# Side-chain swaps in a minibinder against a Clostridium pyridoxamine 5'-phosphate oxidase family protein

The target was a pyridoxamine 5'-phosphate oxidase family protein from Clostridium.

Target sequence: MDFLKEFNRLMEESKNIALATSKDNLPNVRILSYSYDAQDKGVVYFLTFKGTQKTFELEENNKVSFTTIPDGTSEVIRVADAIVSKCEGDIDKIKSIIIKRFPEQEALISNSGHILDFYEIKFNEANVILGPNKTGKVIL

Starting minibinder sequence: MFNKIKAILREIIYMFDDLSPEQRKLLKKLEKTDDDDEAIKIIERYLDDDDDDDDDEDDEEQSKHFKELLKNFLGILKKK

The predicted pose of the binder on its target:
Amino acid sequence: MDFLKEFNRLMEESKNIALATSKDNLPNVRILSYSYDAQDKGVVYFLTFKGTQKTFELEENNKVSFTTIPDGTSEVIRVADAIVSKCEGDIDKIKSIIIKRFPEQEALISNSGHILDFYEIKFNEANVILGPNKTGKVIL
Amino acid sequence: MFNKIKAILREIIYMFDDLSPEQRKLLKKLEKTDDDDEAIKIIERYLDDDDDDDDDEDDEEQSKHFKELLKNFLGILKKK
């Protein structure tokens, strides 16, 4: 079983994550669309509106965890230990990665980019769960 | 174009951590309509109702961004 290959497959196939944040020992979680570039296996990107509760939570505590959301299977990637940072450079590259995966977001980015921020989630390891007795950890 | 806007509306629901009941109701109306002219009317009515007090008091930045997004949608819908 090549868990790194399966990791890459699932990260490319899934389009959503449940992202868990925390502030003052209170956890919070929401579903986000994320973008992934197979050239950078330990990072995913998302965009969100400025001034939402998640952005304030991430300013206070940038440590997060997430799971992909299965569709038609029970296969998931779980990342227990990740760091979120606001993207400050290379914005055009990140926009291209997002639009390639979600072409419908091009209009939103073009028309409302001034009220959006781009984030990256970086992680060094992930759990690959393919089914009963088919689990592995990948180092990225 | 209108199918593209419906997909964008669904993604926006994911991006906002918390929507007011009034905001959720508006987005649900927009998602259900098949007609760009009706969507324009729905959005214009919402914007013309001008700030019922609750939106401005508790989530001023969020409400401002939500209304700006709606104005962008009007621009897209009217330029077809």

All structures described here were predicted by computer, and all outcomes were calculated from their binding interfaces rather than measured.

## 1. D17->Q

The binder swap D17->Q ranked far worse than the starting design, which remained the incumbent. From a loop, D17 had formed salt bridges with target R30 and K54 and hydrogen bonds to the backbone of target Q53 and K54. With glutamine, the binder could not be placed reliably. An amide can still make hydrogen bonds, so the negative charge was probably the main loss, although the added length may also have mattered.

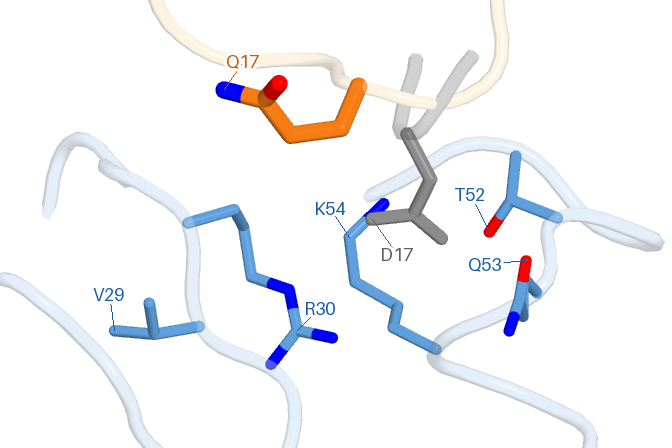
D17->Q laid onto the earlier pose, with the old side chain gray, the new one orange, and target residues including R30, Q53 and K54 blue. These views use one predicted model apiece and draw its polar contacts as dashes; some don't hold up in repeat predictions, and the text doesn't count them.

## 2. M15->H/F16->Y/L69->H/N72->T

The combination M15->H/F16->Y/L69->H/N72->T was predicted to be strongly deleterious. In the incumbent, M15, F16 and L69 all lay against target F49, while N72 hydrogen-bonded to target S112 and the backbone of target N111. The new design had no dependable binding geometry. Surrounding an aromatic ring with more polar groups may have spoiled a hydrophobic cluster, but no single swap could be blamed.

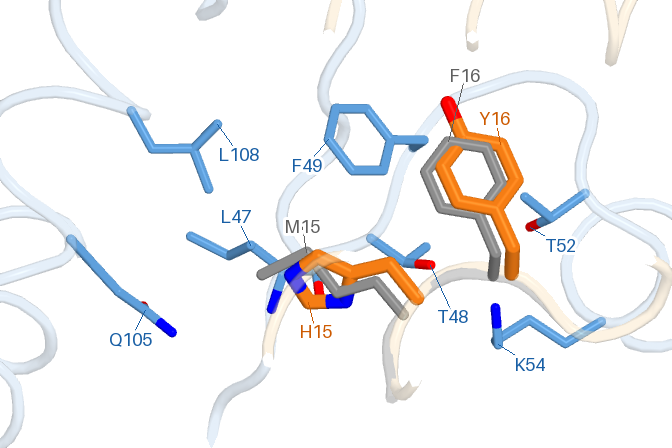
M15->H and F16->Y beside target L47, T48, F49 and L108.

## 3. K4->R/E11->K/M15->L/F16->W

With K4->R/E11->K/M15->L/F16->W, the design came out behind in the prediction, and its position on the target was uncertain. Binder K4 had lacked a steady partner, but E11 had hydrogen-bonded to target S33, and M15 and F16 had met target F49. Lysine at position 11 might have been expected to suit the nearby target E104, yet any such benefit was outweighed within this set.

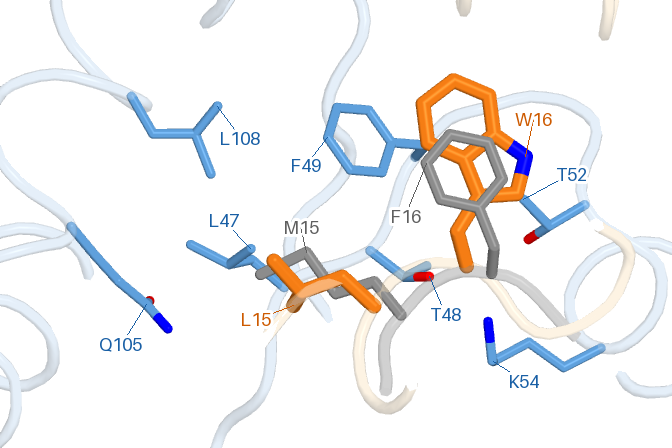
M15->L and F16->W with target L47, F49, T52 and L108.

## 4. I12->M/F16->Y/E61->A/E68->D

The design carrying I12->M/F16->Y/E61->A/E68->D was less likely to bind, by the model. Binder I12 and F16 had touched target F49, E61 had rested on target G51, and E68 had lain against target H114 and I115, hydrogen-bonding to the histidine. Crowding at the first two positions or lost reach at the other two was plausible, but no trustworthy pose emerged to tell them apart.

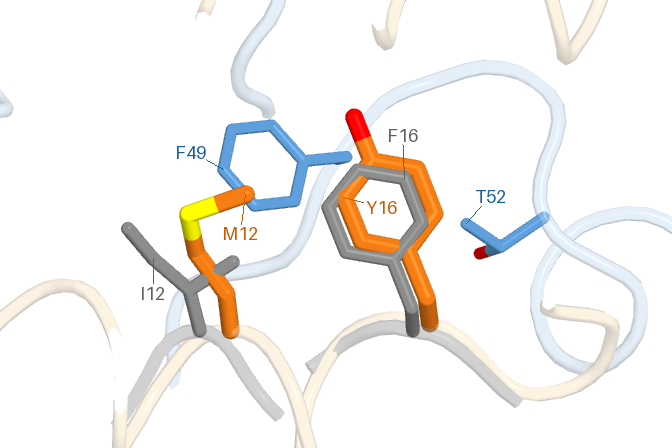
F16->Y and I12->M near target F49 and T52.

## 5. I8->V

I8->V was predicted to be neutral, and the starting design was kept. Both side chains, on the binder's first helix, leaned on target E104. Valine retains the branched shape of isoleucine with one carbon fewer, and that carbon evidently added little to the contact.

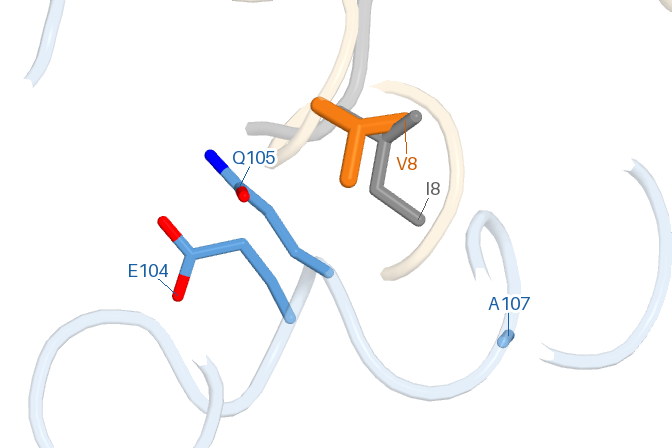
I8->V next to target E104, Q105 and A107.

## 6. M15->H/E68->Y/L69->R/I76->Y

M15->H/E68->Y/L69->R/I76->Y ranked far worse than the incumbent and yielded no credible placement. Binder M15 and L69 had shared target F49, E68 had contacted target H114 and I115, and I76 had only grazed target N111. Histidine and arginine are costly to strip of water, which may have made them poor partners for the nonpolar patch, though their effects were not separated from those of the tyrosines.

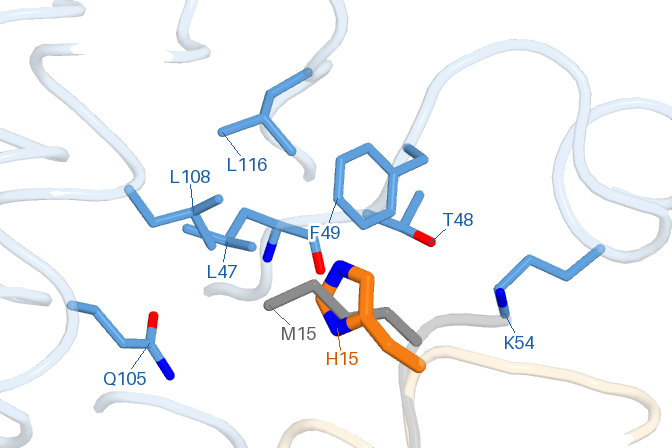
M15->H among target L47, F49, L108 and L116.

## 7. M15->Y

On its own, M15->Y was predicted to be harmful. The methionine, at the end of the binder's first helix, had nestled among target L47, T48, F49 and L108, with its backbone hydrogen-bonded to target T48 and K54. The tyrosine design could not be positioned with confidence. A rigid ring with a polar tip probably fitted this site less well than a slim, flexible chain.

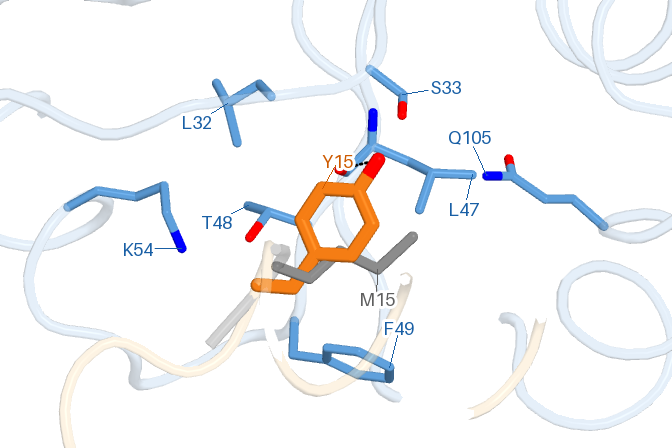
M15->Y with target S33, L47, T48 and F49.

## 8. L69->F

L69->F ranked better and gave a new incumbent. Leucine, on the binder's fourth helix, had contacted target F49 alone, whereas phenylalanine reached target L108 as well. Elsewhere, binder I12 gained contact with target L108, and binder E11 a hydrogen bond to target Q105. The larger ring appeared to fill out the hydrophobic cluster and help seat the first helix.

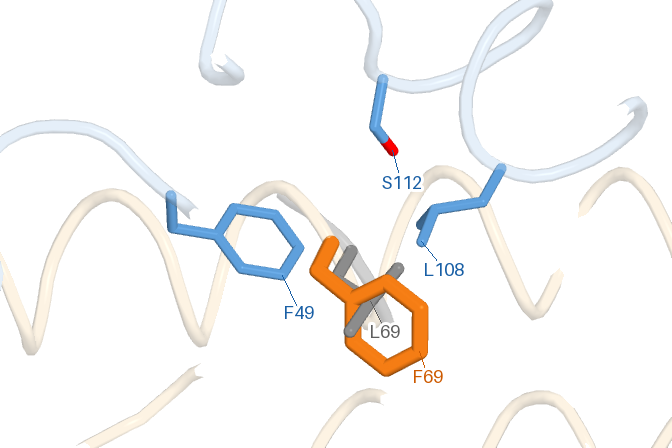
L69->F beside target F49, L108 and S112.

## 9. R10->S

R10->S came out behind the new incumbent in the prediction and was dropped. Neither arginine nor serine at this position on the binder's first helix made a persistent contact with the target, so the contacts did not explain the result.

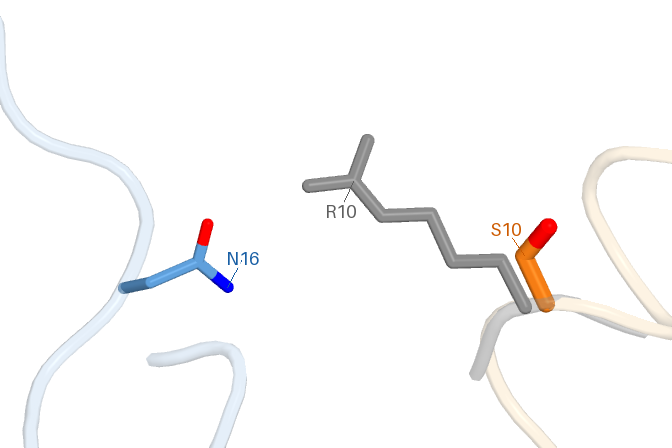
R10->S shown with target N16.

## 10. Y14->L/R45->K/H65->Y/N72->D

Together, Y14->L/R45->K/H65->Y/N72->D were predicted to be beneficial, and all were carried forward. Binder L14 kept the contact with target I31, while position 45 still had no steady partner. Y65 gave up histidine's hydrogen bond to the backbone of target K50 but covered target G51 in addition to K50 and I115.

Binder D72 held the hydrogen bond to target S112 and lost the one to the backbone of target N111, and binder E68 parted from target H114. Broader packing by the tyrosine may have offset these losses, but the gain could not be assigned to any one swap.

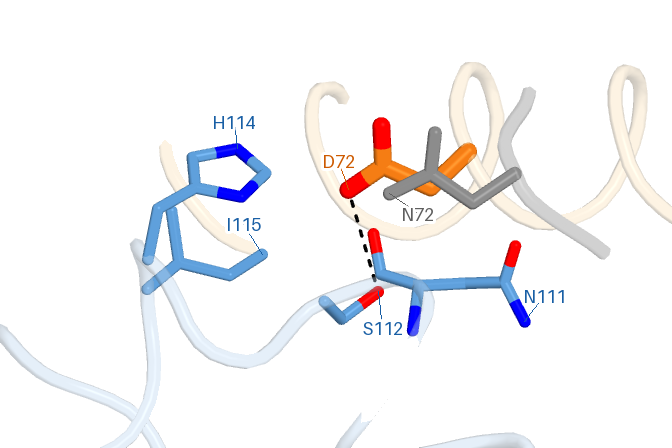
N72->D with target N111, S112, H114 and I115.

## 11. I12->V

By the model, I12->V made the design more likely to bind, and it became the incumbent. Valine preserved isoleucine's contacts from the first helix to target F49 and L108. In the following loop, binder D18 newly touched target Q53 and hydrogen-bonded to its backbone. Trimming the side chain may have let this stretch settle closer without sacrificing hydrophobic contact.

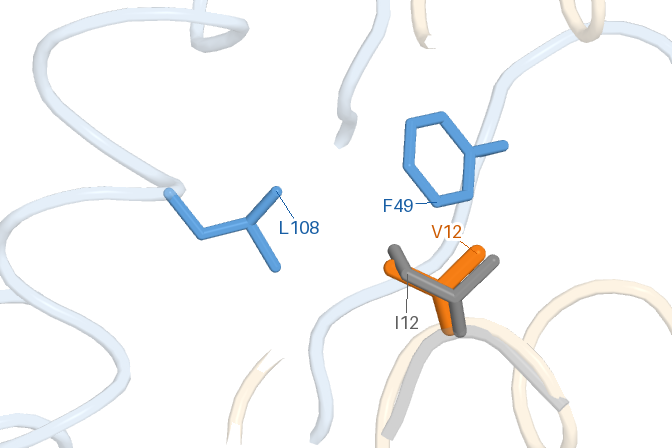
I12->V beside target F49 and L108.

## 12. E11->D/F16->Y/D17->Y/F69->L

The prediction put E11->D/F16->Y/D17->Y/F69->L far behind. Binder Y17 found a hydrogen bond to the backbone of target I31 but could not replace the salt bridges to target R30 and K54. The shorter D11 lost target S33, and binder L69 and V12 both lost target L108, while Y16 kept phenylalanine's partners. The result agreed with the single swaps in designs 1 and 8, which had favored D17 and F69.

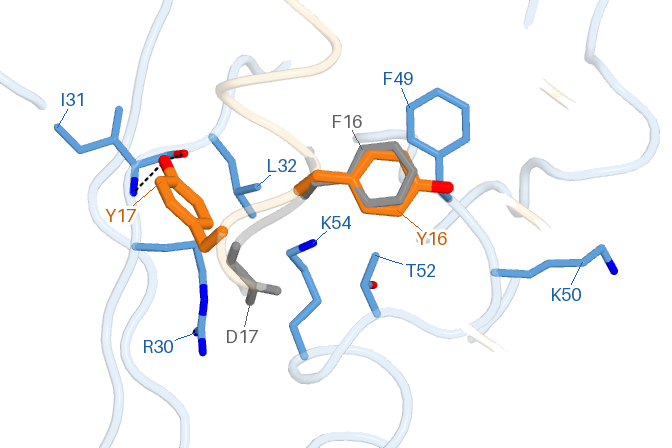
D17->Y and F16->Y near target R30, I31, F49 and K54.

## 13. I8->F/M15->L/Y65->A/I76->Q

I8->F/M15->L/Y65->A/I76->Q was predicted to be very harmful. Binder position 8 lost its contact with target E104, and L15 retained target L47 and F49 but no longer packed against target T48 or L108. On the fourth helix, A65 and Q76 merely brushed the target. Binder A7 also left target E104, and E11 lost its bond to target S33, suggesting that both helices had loosened.

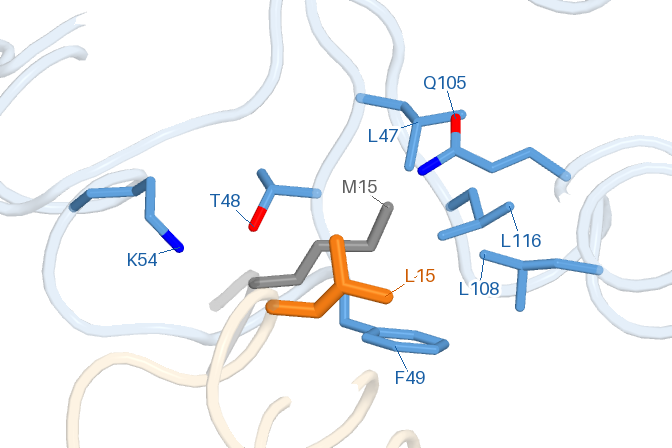
M15->L among target L47, T48, F49 and L108.

## 14. I8->Q/L14->F/M15->W/F16->I

The set I8->Q/L14->F/M15->W/F16->I ranked far worse. Binder W15 reached target L116 but lost methionine's contact with target F49. Binder position 8 shifted from target E104 to L108, F14 scarcely met target I31, and I16 lost target T52. The hydrogen bond from binder D18 to target Q53 also disappeared. Extra bulk at the end of the first helix may have disturbed the fit, although the swaps were not tested separately.

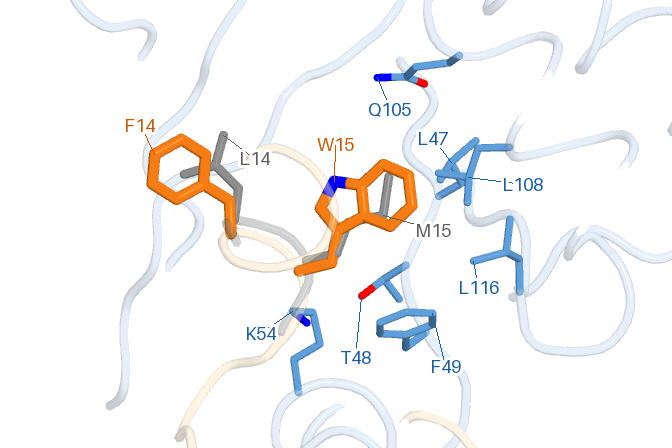
M15->W and L14->F with target L47, F49, L108 and L116.

## 15. M15->E

M15->E left the design less likely to bind, according to the model. Glutamate kept the backbone hydrogen bonds and added a side-chain bond to target T48, but its packing shrank to target L47 and F49. Binder V12 also lost target L108. The new bond probably could not repay the cost of placing a charge in largely nonpolar surroundings.

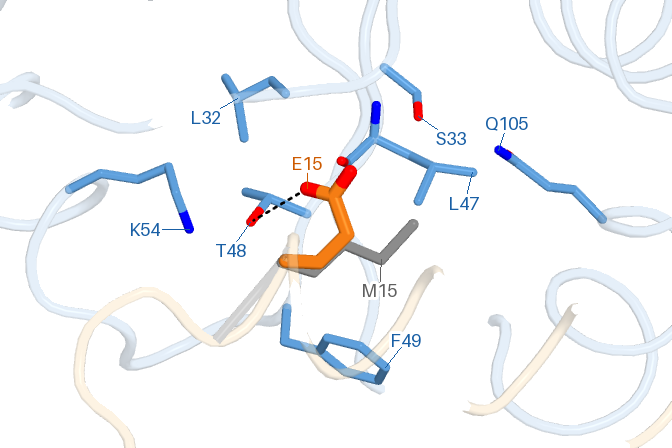
M15->E beside target L47, T48, F49 and K54.

## 16. F69->K

F69->K was predicted to be severely deleterious. Lysine still lay along target F49 and L108 and even hydrogen-bonded to target S112, while binder V12 lost target L108. The partners thus changed little, but a thin, charged chain was presumably a poor substitute for a broad hydrophobic ring.

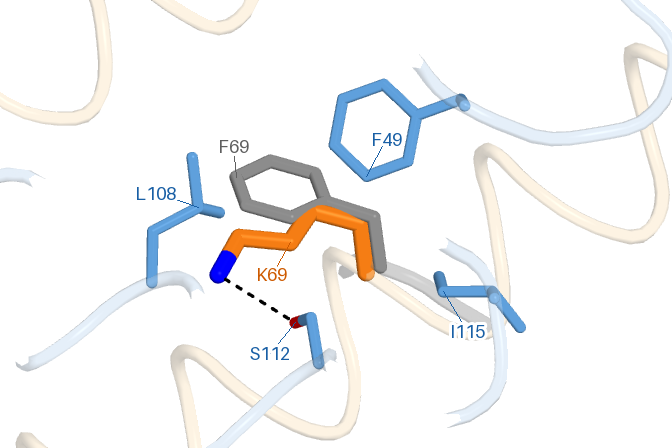
F69->K with target F49, L108, S112 and I115.

## 17. K79->R

K79->R was predicted to be harmless but no improvement, so the incumbent stood. Near the binder's C-terminus, lysine had made only glancing contact with target N111, whereas arginine hydrogen-bonded to it. Binder E11 meanwhile stopped packing against target Q105. A bond from a probably mobile chain end competes with water and may have been worth little.

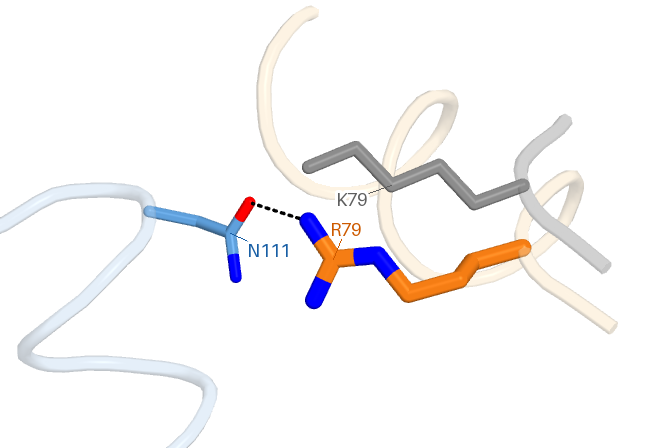
K79->R near target N111.

## The final design and the target's preferences

The best design overall was design 11, which carried I12->V/Y14->L/R45->K/H65->Y/L69->F/N72->D and ranked far better than the start, with a confidently predicted interface.

Final minibinder sequence: MFNKIKAILREVILMFDDLSPEQRKLLKKLEKTDDDDEAIKIIEKYLDDDDDDDDDEDDEEQSKYFKEFLKDFLGILKKK

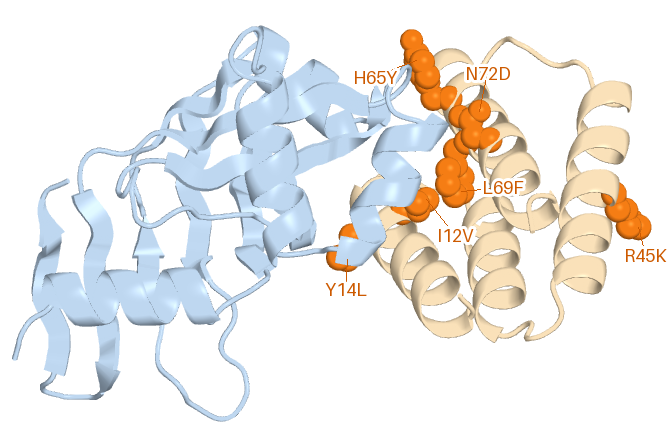
The whole final complex, with the target pale blue, the binder pale orange and the side chains that differ from the start as orange spheres.

The predictions favored a fitted hydrophobic cluster around target F49 and L108: a small branched valine at binder position 12, a flexible methionine at 15 and a phenylalanine at 69. Binder F16 belonged to the same cluster but was only ever changed alongside other residues. Next to it, the predictions favored aspartate at binder position 17, paired with target R30 and K54.

At the margins, binder L14, Y65 and D72 were supported only as a group, together with K45. Position 8 accepted isoleucine or valine and position 79 either lysine or arginine, while arginine was preferred to serine at 10 for reasons the contacts did not show.

The changes to avoid, by the model, were removing the negative charge at binder position 17, putting a bulky ring at 15, and introducing a charge at 15 or 69, even when it brought an extra hydrogen bond.